Refining a minibinder against a metagenomic restriction endonuclease

A protein surface that mixes nonpolar side chains with charged ones poses a chemical problem: a binder must cover the greasy parts closely without burying polar groups that have no partner. The target here, a restriction endonuclease from metagenomes (possibly a single domain of it), presents such a surface across helices, strands and loops.

Target sequence: MTRSADYTPLKLTGEEYRKILKYCARVFPREWVEKWTPRDEDGKPRFGREINFGKKLGPNTIGVLGECALGKEEGTPVQKTLEDRPEHESDAGWDIVIGGLKYDIKTHESIRRPLTKYRCNISRALFNKKKDNDGYIWIFMVLYPGMIPPYGWHAVGWMMKDEFFEKALFHKKGDKSITGNKFEYFAPMYDISIKQIHPYKDIPR

The starting binder is a 79-residue helical miniprotein: MTEEEKKLNDLNIELIKENIEKVKEVGKQISETKDKKELLKLGRKLITLQATAYNAANSSSPELVKIYEELGDEVFESL

Every structure and outcome below is a prediction, with no laboratory measurement behind it. The model cannot place the starting design on the target with confidence. Each step edits the binder and is compared with the best design so far.

Step 1. Y54M+L79D replaces an aromatic ring in binder helix 2 and makes the final residue acidic. Without a reliable pose, neither original residue has known contacts. The design ranks lower. Its placement is still uncertain, so the structure offers no explanation, and both edits are dropped.

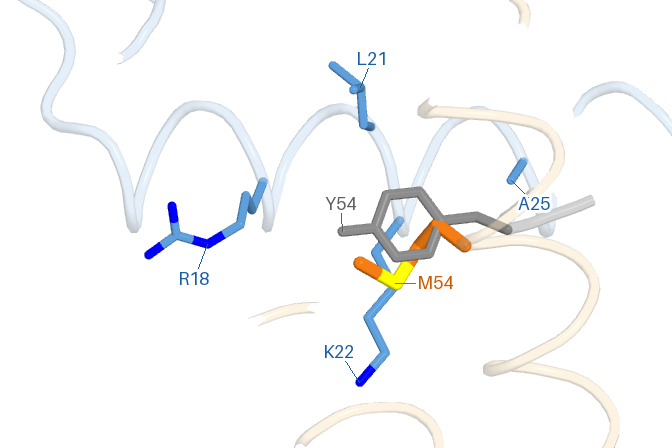
Y54M beside target R18, L21, K22 and A25, with the old side chain gray, the new one orange and target residues blue, as in all close-ups. Only one of the repeated predictions is pictured each time, with dashes for its possible hydrogen bonds; only those that persist from model to model count as bonds in the text.

Step 2. T52E puts a negative charge on helix 2, replacing a threonine with no assignable partners. Predicted binding is essentially unchanged. No dependable pose emerges, so this says little about what the position prefers. T52 stays.

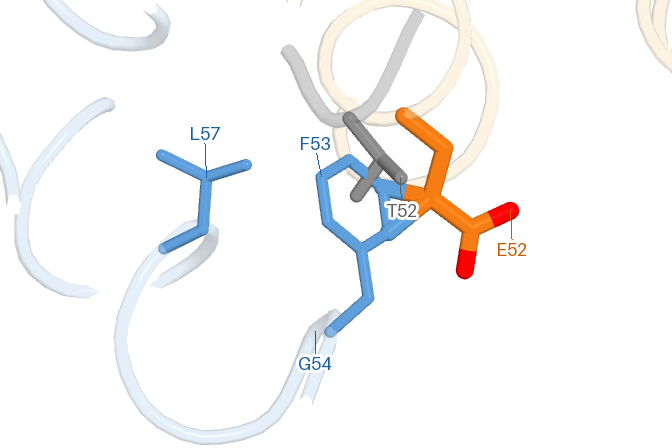
T52E with target F53, G54 and L57.

Step 3. K36E+L46E turns a lysine and a leucine of helix 2, both without established contacts, into glutamates. The predicted effect is negative. The binding mode remains unresolved, neither edit can be singled out, and both are discarded.

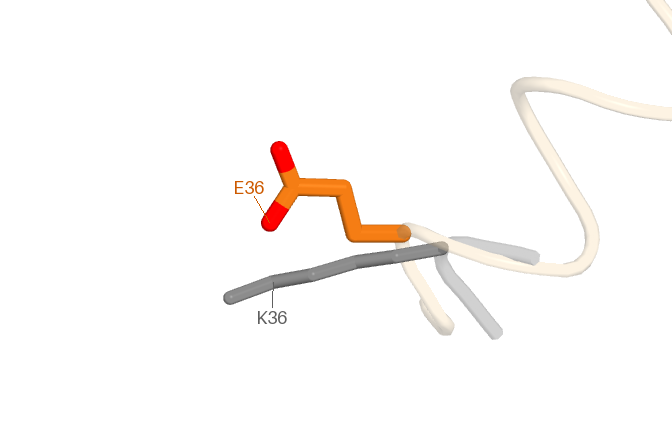
K36E, with the earlier binder laid onto the new pose and no target residue near enough to draw.

Step 4. A51V+T52I places branched hydrocarbon side chains at adjacent helix 2 positions whose partners are so far unknown. The design ranks far higher and gains a confident pose. Binder V51 nestles among target L21, C24, A25, L57 and T61, while I52 lies against target W36 and F53. The added nonpolar surface probably anchors the helix by shielding these mostly greasy residues from water, though the credit cannot be divided between the edits. Both are carried forward.

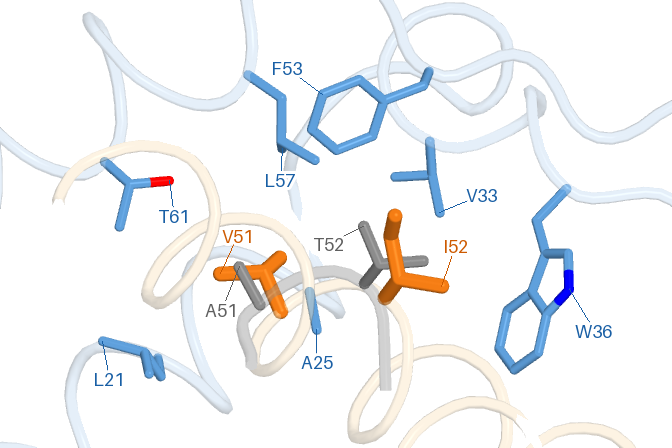
A51V+T52I among target L21, A25, V33, W36, F53, L57 and T61.

Step 5. S59N+G72A changes a loop serine and a helix 3 glycine, neither in steady contact with the target. Predicted binding is improved, and both edits are kept. The new residues also lack lasting contacts. Alanine favors helices more than glycine does, so a steadier binder fold is one possible reason, but the asparagine could also contribute.

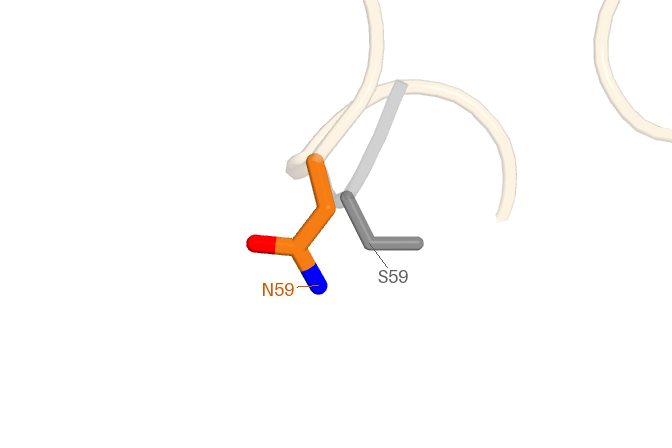
S59N, with no target residue close enough to show.

Step 6. Q50F+F76H alters two interface residues. Binder Q50, in helix 2, hydrogen-bonds to target Y17 and touches L21; F76, in helix 3, rests on target I148 and P150. The variant is much less likely to bind, by the model. F50 retains only L21, whereas H76 keeps its predecessor's partners and adds Y17. The lost hydrogen bond, or a more polar ring on a nonpolar loop, could be responsible. Neither edit is kept.

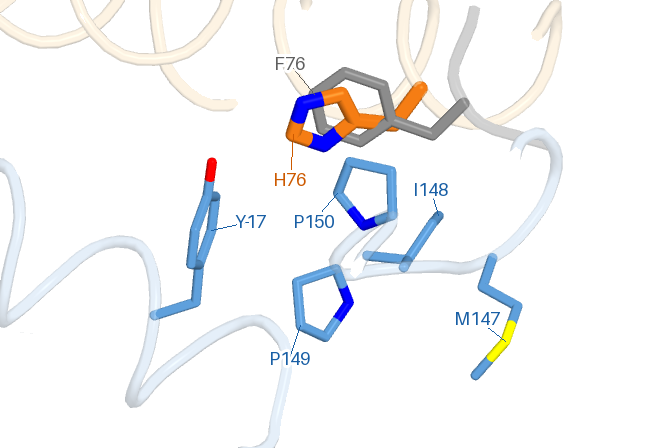
F76H with target Y17, M147, I148, P149 and P150.

Step 7. R44Y+L79A replaces a helix 2 arginine that lies along target G58 and P59 and forms a salt bridge with E109, and shortens the terminal leucine that covers target P145 and P150. The pair is predicted to be severely damaging. The confident pose disappears, perhaps because a charge pair and a hydrophobic contact are removed at once. The best design so far stands.

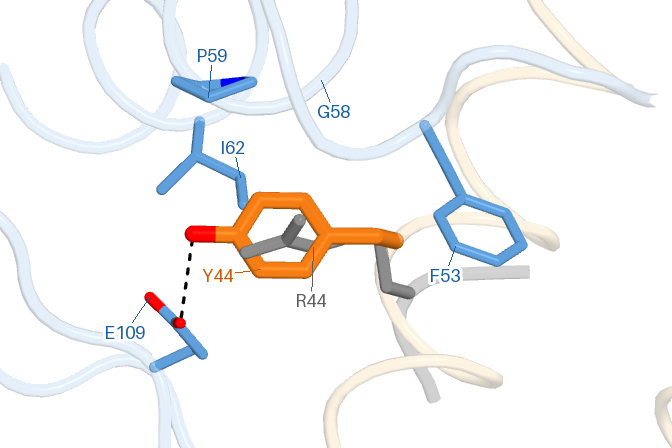
R44Y near target F53, G58, P59, I62 and E109.

Step 8. Y54F removes just the hydroxyl from a binder ring lying against target R18, L21 and K22. The design ranks far lower. F54 touches the same residues, so its contacts do not explain the drop, although elsewhere binder R44, Q50 and L79 lose some packing. The hydroxyl may suit a partly exposed spot flanked by charges. Tyrosine stays.

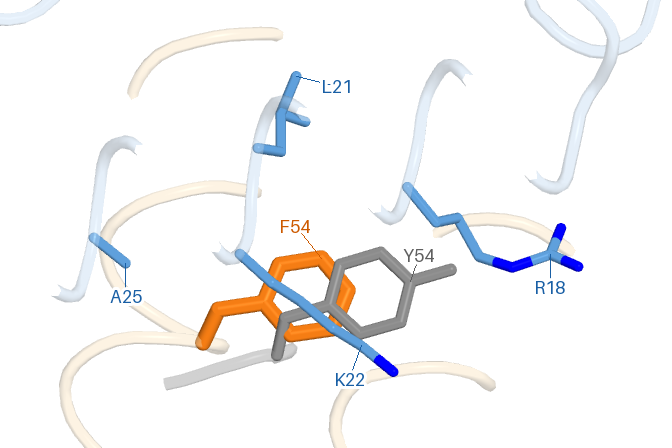
Y54F beside target R18, L21, K22 and A25.

Step 9. V51T+L79V adds polarity to the valine seated among target L21, C24, A25, L57 and T61, and trims the leucine on P145 and P150. Predicted binding is sharply reduced. T51 loses L21 and T61, V79 makes no steady contact, and binder T48 and I52 slip off target L57. Threonine resembles valine in shape, but its hydroxyl is probably costly to bury; the shorter terminal side chain may matter too. Both are rejected.

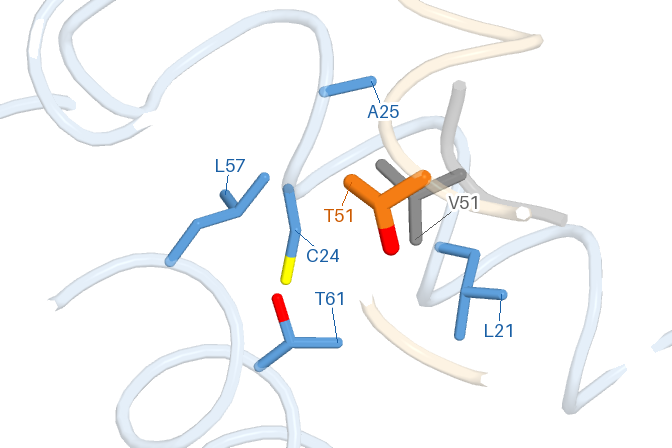
V51T among target L21, C24, A25, L57 and T61.

Step 10. K36A+D73N truncates the binder lysine that leans on target I111 and neutralizes a helix 3 aspartate that pairs with target R18 and touches I148. The predicted effect is strongly negative. A36 and N73 only graze those partners, and the salt bridge is gone. Lost reach and lost charge are both plausible causes, and neither edit survives.

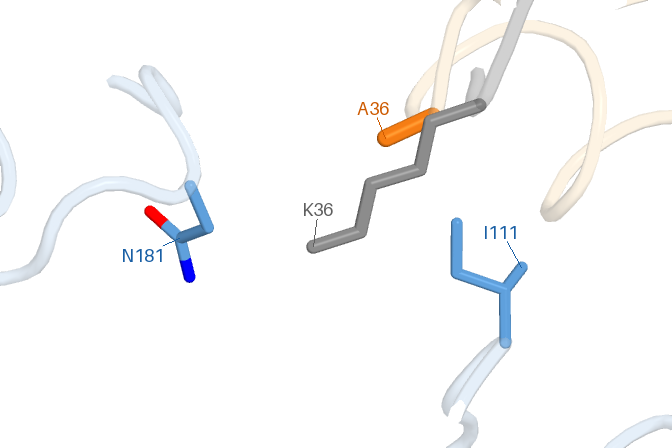
K36A with target I111 and N181.

Step 11. L39R swaps a helix 2 leucine that contacts target I111 for a long, charged side chain. The edit is predicted to be tolerated, ranking about level. R39 merely brushes target I111, L143 and P145, and a salt bridge appears between binder E14 and target R46. The position may be exposed enough for the charge to stay in water. With no gain, L39 remains.

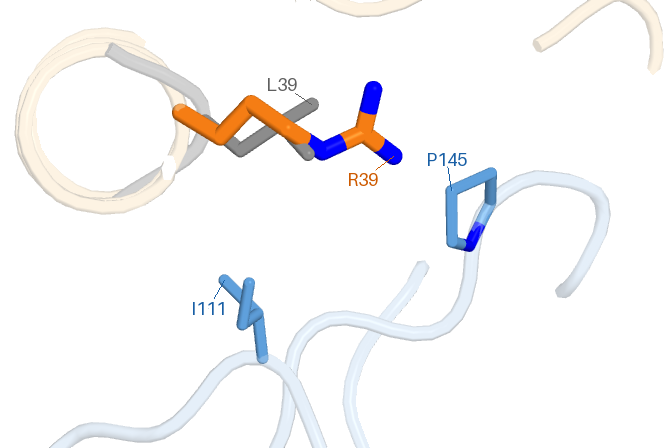
L39R with target I111 and P145.

Step 12. R44P+I47M replaces the arginine paired with target E109 and an isoleucine, one helical turn away, surrounded by target T61, I62, M141 and Y151. The design ranks much lower. M47 keeps those neighbors and adds L65, but P44 touches only E109, with no salt bridge. Proline also tends to distort helices, making it the likelier cause, although methionine is not tested alone. Both are set aside.

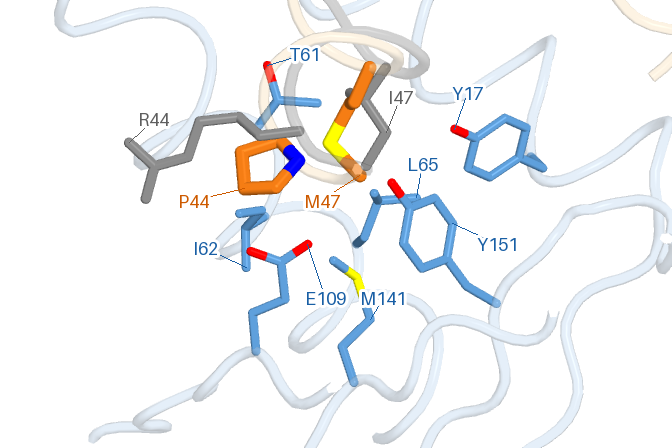
R44P+I47M with target Y17, T61, I62, L65, E109, M141 and Y151.

Step 13. V51L+Y54V enlarges the valine enclosed by target L21, C24, A25, L57 and T61, and shrinks the tyrosine on R18, L21 and K22. By the model, binding becomes far less likely. No reliable pose remains. Leucine may crowd the pocket, or valine may leave the tyrosine's patch uncovered. The best design so far is retained.

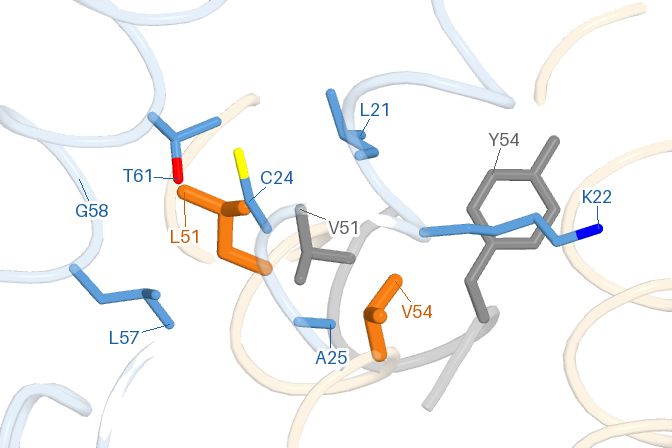
V51L+Y54V with target L21, K22, C24, A25, L57, G58 and T61.

Step 14. S60T adds a methyl group to a binder loop residue that has no lasting target contact. The edit is predicted to be advantageous and is carried forward. T60 also stays off the target, and binder Y54 loses its contact with target R18, so the contacts do not account for the gain. Threonine might restrain the loop.

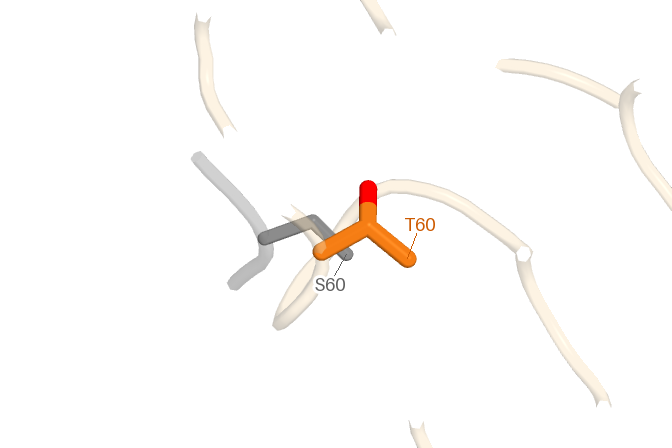
S60T, with no target residue within drawing range.

Step 15. K36L replaces the binder lysine that touches target I111 and sits close to the like charge of R112. Predicted binding is greatly reduced. L36 still meets I111, while binder V51 loses target C24 and L79 loses P150. Removing an apparent repulsion should help on paper, and the local contacts do not show why it fails; the distant losses hint at a subtly shifted pose. Lysine stays.

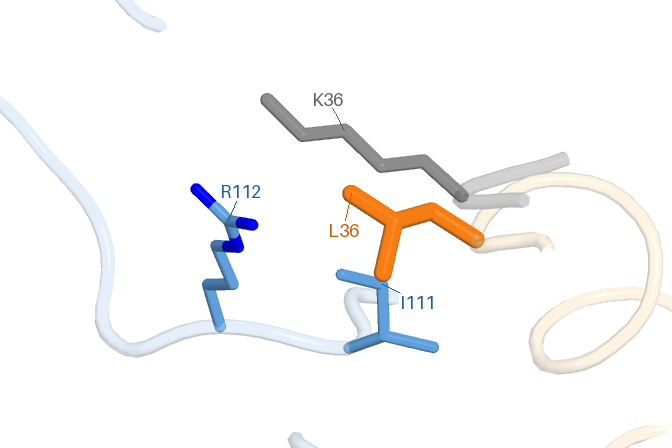
K36L beside target I111 and R112.

The best design overall comes from step 14 and carries A51V+T52I+S59N+S60T+G72A. It ranks far higher than the start and has a confidently predicted interface.

Final sequence: MTEEEKKLNDLNIELIKENIEKVKEVGKQISETKDKKELLKLGRKLITLQVIAYNAANNTSPELVKIYEELADEVFESL

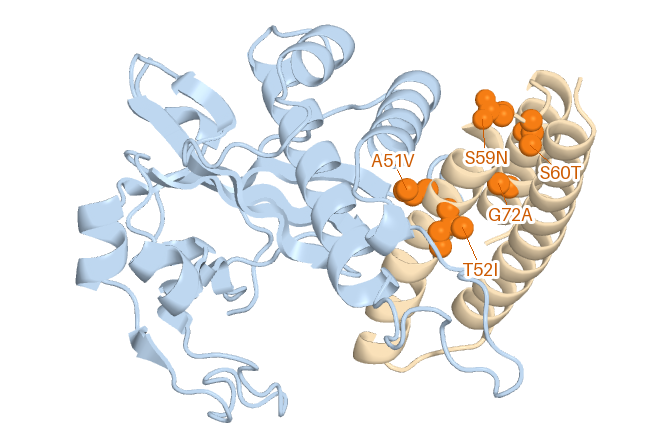
The final complex, with the target pale blue, the binder pale orange and side chains that differ from the start as orange spheres.

For this target, the predictions favor a helix with a nonpolar center: binder V51 among target L21, C24, A25, L57 and T61, I52 against W36 and L57, and I47 against I62, M141 and Y151. Binder F76 and L79 extend the hydrophobic cover over the target loop bearing P145, I148 and P150.

Around that center, the modelled interface pairs binder R44 with target E109, D73 with R18 and E69 with K22, while Q50 hydrogen-bonds to Y17. Single edits support keeping tyrosine at binder position 54 and lysine at 36, whereas 39 accepts arginine. Away from the interface, T60 and the N59 and A72 pair are favored.

The predictions argue against phenylalanine at 54 and leucine at 36. Less certainly, because these edits come in pairs, they discourage a polar or larger residue at 51, proline in helix 2, a shorter side chain at 79, and removal of the polar partnerships at 44, 50 and 73.